The target was an ERCC1-like central domain-containing protein from Tylenchoidea, with the sequence: MEDLASPECSGVDSKRILPIATNESVGSFPSRLKINKKRQEGNPLIKYIRNVVFEWDSEIKSDFECSRNCGIVYLSAKYHKLHPGYIETRLKDLSRYRIKILLLLVNVDDPSFLLRDLNLLCYRVQITLVLSYSVEEAAEYVETFKKTENKNFEKALEDINKWKQQ

The starting design was an 80-residue minibinder: GKEEYMELFNMLVDELQQIAEKKLKKKGKKKKAKKVKAALATAVTEAREAFEDSSDDEDDSAALARIIKKLMEKFKKIVE

The site lay mainly on the target's C-terminal helical region. The binder's first and third helices met a hydrophobic stretch formed by target Phe153, Leu157, Ile160 and Trp163, bordered by the polar Asn152, Asp159 and Lys164. Below, residues numbered above 80 belong to the target, and the others to the binder unless stated otherwise.

All structures and effects on binding described here were computed by a structure prediction model, not measured in a laboratory. Each round made one or two replacements in the parent sequence, meaning the best design up to that point.

## Round 1: positions 4 and 65

Replacing Glu4 with Leu and Ala65 with Gln left the ranking about the same. In helix 1, Leu4 reached Phe145, where glutamate had lacked a stable partner. In helix 3, Gln65 kept alanine's contact with Asn152 and added Lys155 and Ala156. The binder shifted on the target, but the extra contacts brought no net benefit, and neither replacement was kept.

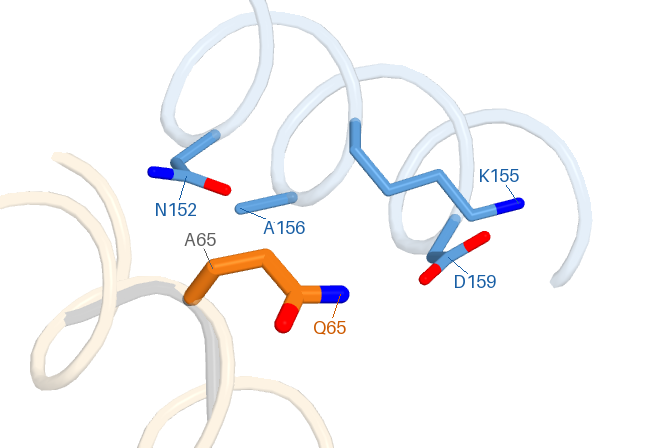
Ala65 to Gln near target Asn152, Lys155 and Ala156, with the old binder laid onto the new pose, the old side chain gray, the new one orange and target residues blue. The close-ups each come from a single predicted structure, whose polar contacts are dashed; a bond that most other predictions lack is treated as absent in the text.

## Round 2: position 7

Glu7 to Lys, in helix 1, ranked far better and gave the new parent sequence. Glutamate had made no lasting contact, whereas lysine formed a salt bridge with Glu140. The binder moved, bringing Glu4 against Thr144 and into a salt bridge with Lys147, and Tyr5 onto Thr148. Reversing the charge probably turned repulsion from Glu140 into attraction, anchoring the start of the helix.

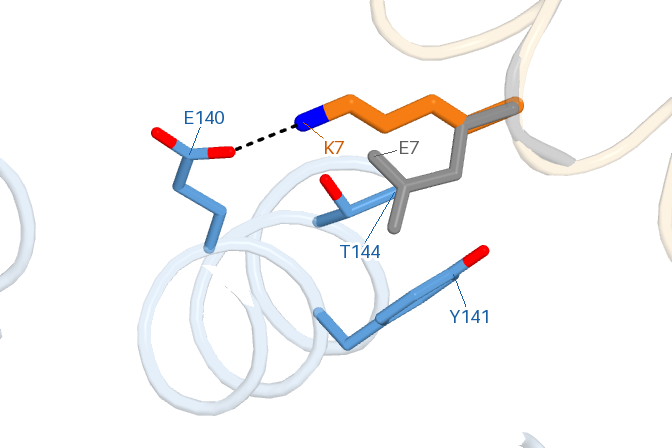
Glu7 to Lys beside target Glu140, Tyr141 and Thr144, with the old binder laid onto the new pose.

## Round 3: positions 7 and 12

Lys7 to Gln with Leu12 to Val ranked far worse and was discarded. The variant could not be placed reliably, so only the old contacts offered clues. Neutral glutamine could not reproduce the salt bridge to Glu140, and valine may have been too short to fill leucine's place against Phe153, Leu157 and Ile160.

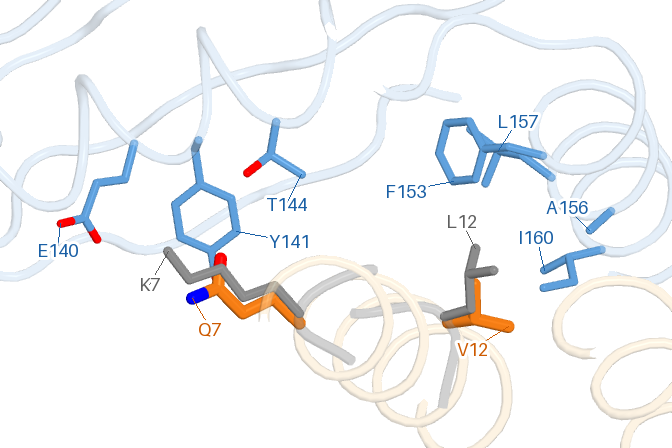
Lys7 to Gln and Leu12 to Val, laid onto the earlier pose, near target Glu140, Phe153, Leu157 and Ile160.

## Round 4: positions 15 and 16

A variant carrying Glu15 to Gly and Leu16 to Gln was predicted to bind more weakly and was dropped. Glycine gave up glutamate's packing against Thr128 and its salt bridge with Lys164, and may also have loosened helix 1. Leu16 had rested on Ile160 and Trp163. Glutamine still met Ile160 and hydrogen-bonded to Trp163 and Lys164, but those bonds apparently did not make up for the losses.

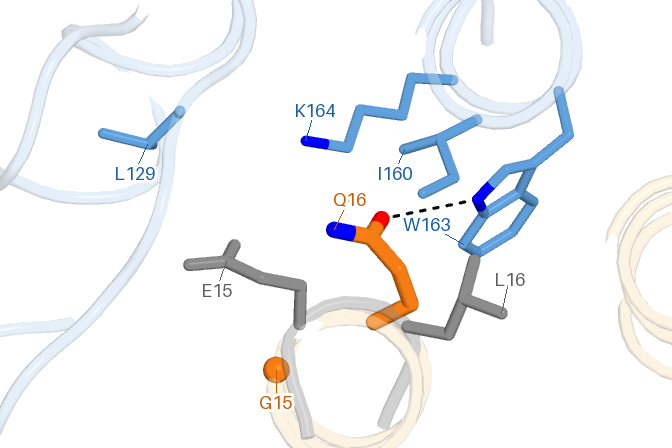
Glu15 to Gly and Leu16 to Gln near target Ile160, Trp163 and Lys164, with the old binder laid onto the new pose.

## Round 5: positions 19 and 72

Ile19 to Gln and Met72 to Lys together ranked far lower, so the parent sequence stood. Gln19 stayed against Trp163 and Lys164 but lost Ile160. In helix 3, methionine had covered Asp159, Ile160 and Trp163, while lysine only grazed Asp159. Both replacements withdrew nonpolar cover from Ile160, a plausible cause of the decline.

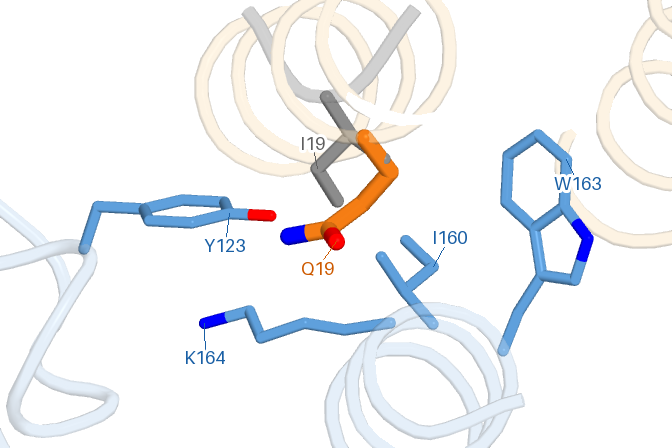
Ile19 to Gln among target Tyr123, Ile160, Trp163 and Lys164.

## Round 6: positions 4 and 18

The combination of Glu4 to His and Gln18 to Leu was predicted to be harmless, though no improvement, and was not kept. His4 still lay against Thr144 and Lys147, but traded the salt bridge for a hydrogen bond to Thr148. Leu18 packed against Asn119, to which glutamine had hydrogen-bonded. These exchanges seem to have roughly balanced.

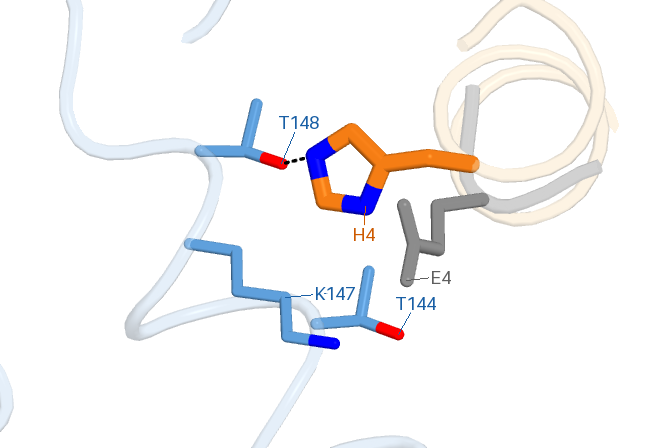
Glu4 to His beside target Thr144, Lys147 and Thr148.

## Round 7: positions 11 and 23

Met11 to Glu with Lys23 to Gln was predicted to diminish binding greatly and was rejected. Methionine had nestled among Thr128, Val130, Phe145 and Phe153. Glutamate held none of these, probably because burying a charge on so nonpolar a surface is costly. Gln23 still touched Trp163 but lacked lysine's hydrogen bonds to the backbone of Trp163 and Gln166. The pose also shifted, and Glu4 and Tyr5 lost their contacts with Thr144, Lys147 and Thr148.

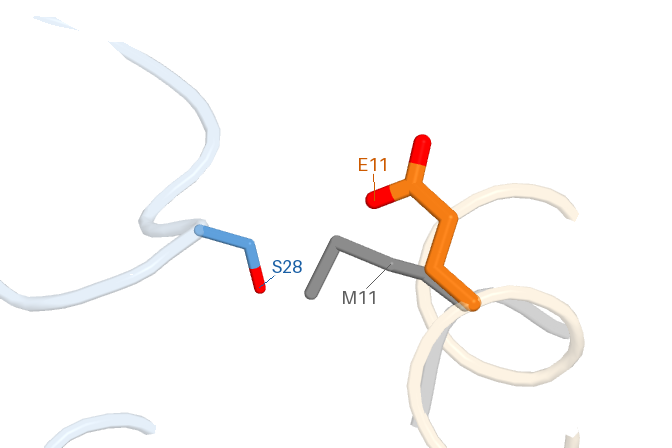
Met11 to Glu near target Ser28, with the old binder laid onto the new pose.

## Round 8: positions 19 and 68

With Ile19 to Met and Ile68 to Leu, the design ranked far worse and was set aside. Met19 retained Ile160, Trp163 and Lys164 and added Tyr123, while Leu68 lost isoleucine's faint contact with Ala156 and Ile160. These local changes hardly explained so large a fall. Further away, Met11 left Thr128 and Phe153, and Glu4 left Thr144, suggesting that helix 1 sat less snugly.

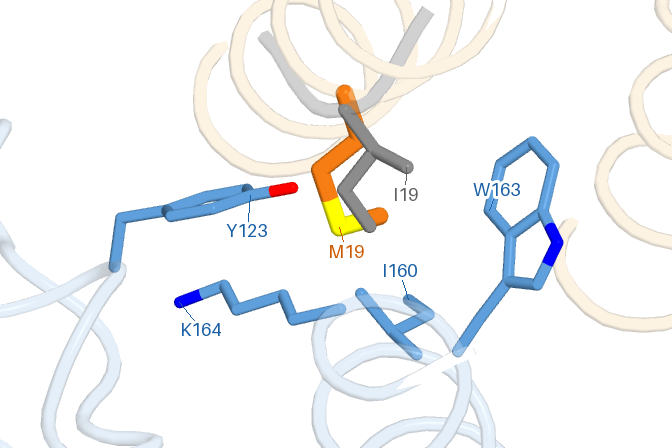
Ile19 to Met among target Tyr123, Ile160, Trp163 and Lys164.

## Round 9: positions 4 and 18

Glu4 to Asp with Gln18 to Leu ranked far higher, and both entered the parent sequence. Aspartate preserved the Lys147 salt bridge and the Thr144 contact, adding a hydrogen bond to Thr144 and packing against Thr148. Leu18 exchanged the hydrogen bond with Asn119 for contact with Tyr123. The round 6 variant differed only in having His4, so aspartate was decisive in this background. Its shorter side chain probably positioned the carboxylate to serve both Thr144 and Lys147.

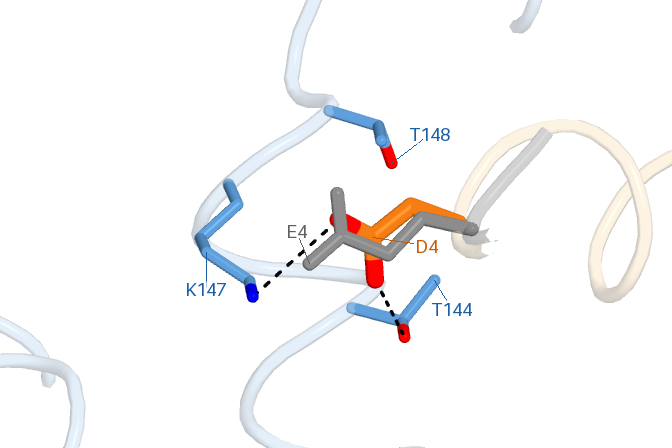
Glu4 to Asp beside target Thr144, Lys147 and Thr148.

## Round 10: positions 11 and 22

The design with Met11 to Val and Lys22 to Ile was predicted to bind more tightly and became the parent sequence. Valine kept Val130 and Phe153, though it no longer reached Thr128 or Phe145. Ile22 added Leu120 to lysine's contact with Tyr123. Elsewhere, Leu12 gained Ala156, and Tyr5 and Ser61 engaged Asn150. Either closer seating around the compact valine or broader hydrophobic packing at position 22 could have accounted for the gain.

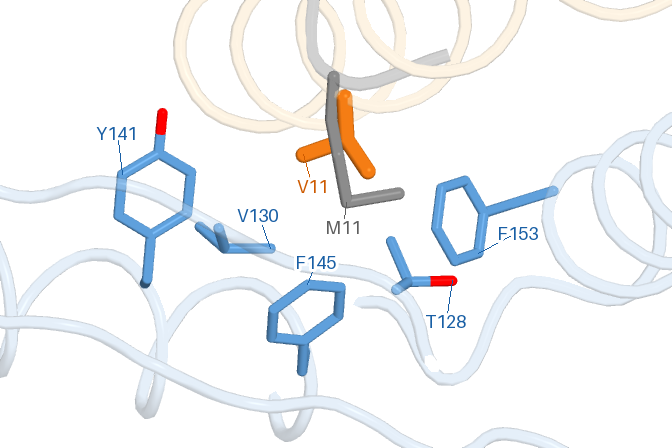
Met11 to Val near target Thr128, Val130, Phe145 and Phe153.

## Round 11: positions 19 and 22

Ile19 to Val and Ile22 to Glu made little difference to the ranking and were not adopted. Val19 lost Ile160 but held Tyr123, Trp163 and Lys164, and Glu22 lost Leu120 but held Tyr123. New packing of Glu15 against Leu157 and Ile160, and a hydrogen bond from Lys23 to the Lys164 backbone, may have compensated. The Leu120 contact thus appeared dispensable.

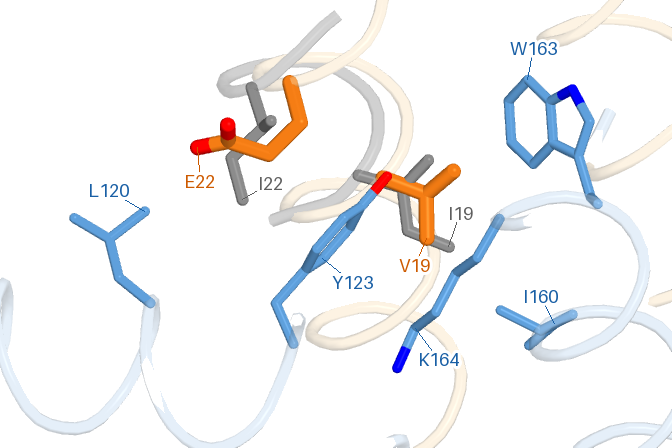
Ile19 to Val and Ile22 to Glu near target Leu120, Tyr123, Ile160 and Trp163.

## Round 12: positions 8 and 11

Leu8 to Tyr together with Val11 to His was predicted to be very harmful, and neither was retained. No dependable arrangement of the complex emerged. Leu8 had fitted among Thr144, Phe145, Thr148 and Phe153, with Val11 alongside on Val130 and Phe153. Two bulkier, more polar rings were probably too much for this closely packed patch.

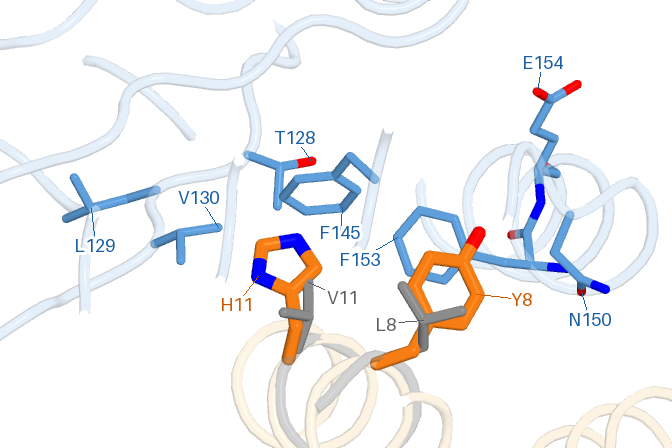
Leu8 to Tyr and Val11 to His, laid onto the earlier pose, near target Val130, Phe145 and Phe153.

## Round 13: positions 5 and 15

Tyr5 to Arg with Glu15 to Val ranked lower and was discarded. Tyrosine had lain against Thr148 and Asn150 and hydrogen-bonded to the latter, whereas arginine found no regular partner. Val15 only brushed Thr128 and Ile160 and could not pair with Lys164. As in round 4, the decline accompanied the loss of a polar group at position 15, although neither round isolated that change.

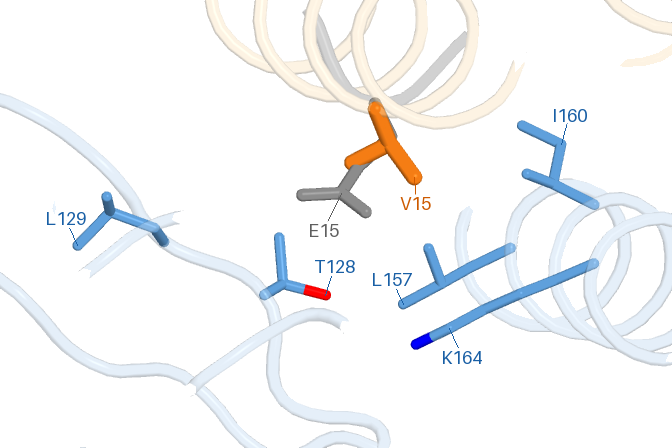
Glu15 to Val near target Thr128, Ile160 and Lys164.

## Round 14: positions 15 and 76

The ranking held about level after Glu15 to Gln and Lys76 to Met, and the parent sequence was unchanged. Gln15 stayed on Thr128 and replaced the salt bridge to Lys164 with a hydrogen bond, suggesting that a polar partner sufficed there without a charge. Met76 leaned on Trp163, much as lysine had.

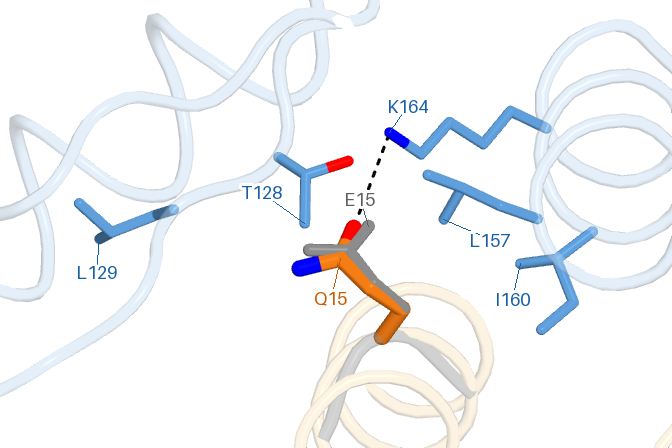
Glu15 to Gln near target Thr128, Ile160 and Lys164.

## Round 15: position 54

Ser54 to Ala was predicted to leave binding essentially unchanged and was not carried forward. Neither side chain at this loop position made persistent contact with the target, which probably explained why the hydroxyl group was not missed.

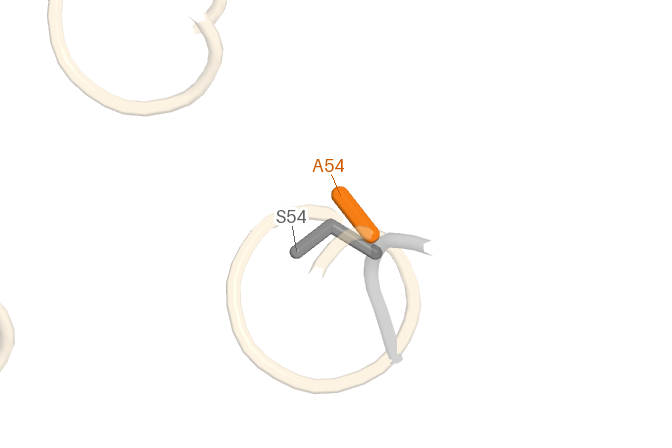
Ser54 to Ala, with no target residue close enough to be drawn.

## Round 16: positions 20 and 64

Pairing Ala20 to Met with Leu64 to Lys gave a design that ranked worse and was dropped. Methionine, like alanine, only skimmed Trp163. Leu64 had covered Phe153 from helix 3, but lysine made no stable contact, perhaps because its charge suited the nonpolar surroundings poorly. Tyr5 and Phe51 now met Phe153, but Val11 lost it, Leu18 left Tyr123, and the hydrogen bond from Tyr5 to Asn150 disappeared.

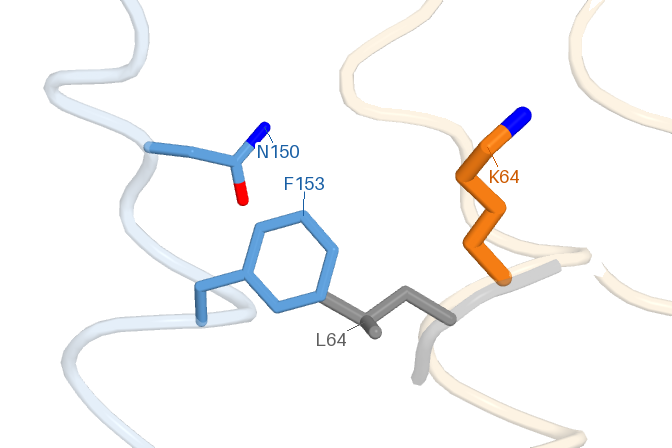
Leu64 to Lys beside target Asn150 and Phe153.

## Round 17: positions 8 and 23

Leu8 to Met with Lys23 to Ile ranked far lower and was rejected. Met8 touched the same target residues as leucine, although nearby Leu12 lost Phe153 and Leu157. Ile23 lay against Tyr123 instead of Trp163 and had no side-chain donor for the backbone of Trp163 and Gln166. This echoed round 7 and suggested that Lys23 fastened the target's C-terminal end, though a second replacement was present each time.

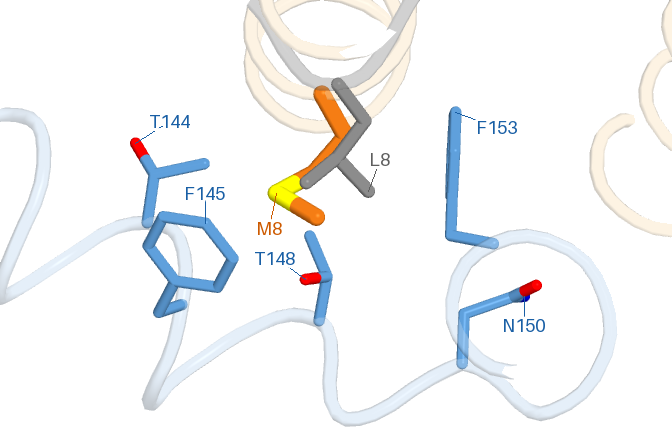
Leu8 to Met among target Thr144, Phe145, Thr148 and Phe153.

## Round 18: position 72

Met72 to Leu ranked about the same as the parent sequence and was not kept. Leucine retained Asp159 and exchanged Ile160 for Trp163, while Glu15 picked up Ile160. Another nonpolar side chain of similar size apparently served equally well here.

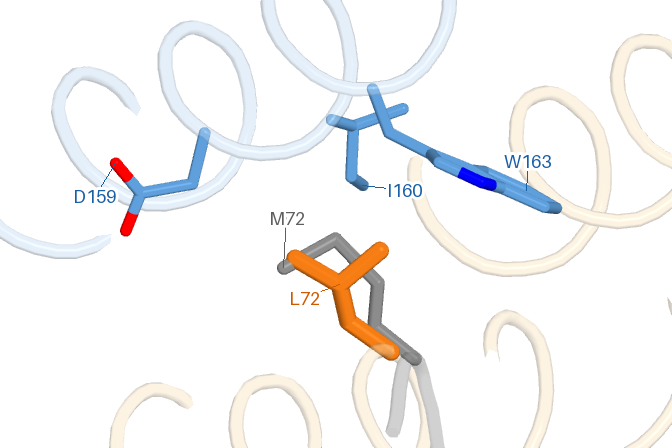
Met72 to Leu beside target Asp159, Ile160 and Trp163.

## The final design and the target's preferences

The best design came from round 10 and ranked far better than the start, with a confidently predicted interface. It carried Glu4 to Asp, Glu7 to Lys, Met11 to Val, Gln18 to Leu and Lys22 to Ile, all in helix 1.

Its sequence was: GKEDYMKLFNVLVDELQLIAEIKLKKKGKKKKAKKVKAALATAVTEAREAFEDSSDDEDDSAALARIIKKLMEKFKKIVE

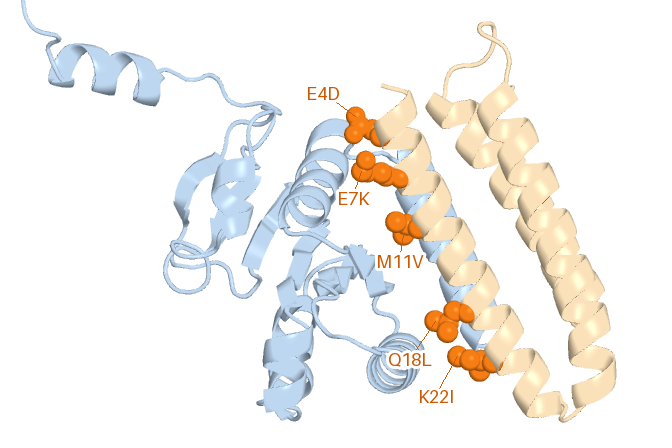
The whole final complex, with the target pale blue, the binder pale orange and the side chains that differ from the start as orange spheres.

The predictions favored a hydrophobic face on helix 1, secured by polar contacts at both ends. The clearest evidence supported lysine at position 7, opposite target Glu140, and aspartate at position 4, between target Thr144 and Lys147. Paired replacements suggested, less directly, keeping Tyr5 against Asn150, glutamate or glutamine at position 15 for Lys164, and Lys23 for the target's terminal backbone.

Between these anchors, the predictions favored moderately sized aliphatic side chains: leucine at positions 8, 12 and 16, valine at 11, and isoleucine or valine at 19, covering the target from Val130 and Phe153 to Ile160 and Trp163. Leu18 and Ile22 extended this face toward Tyr123, while helix 3 supplied Leu64 and either methionine or leucine at 72. Positions 22, 54, 65 and 76 tolerated the alternatives tried. The changes to avoid, on the evidence of paired replacements, were charges at positions 11, 64 and 72, bulky polar rings at 8 and 11, glutamine or methionine at 19, and removal of the polar anchors at 7, 15 and 23.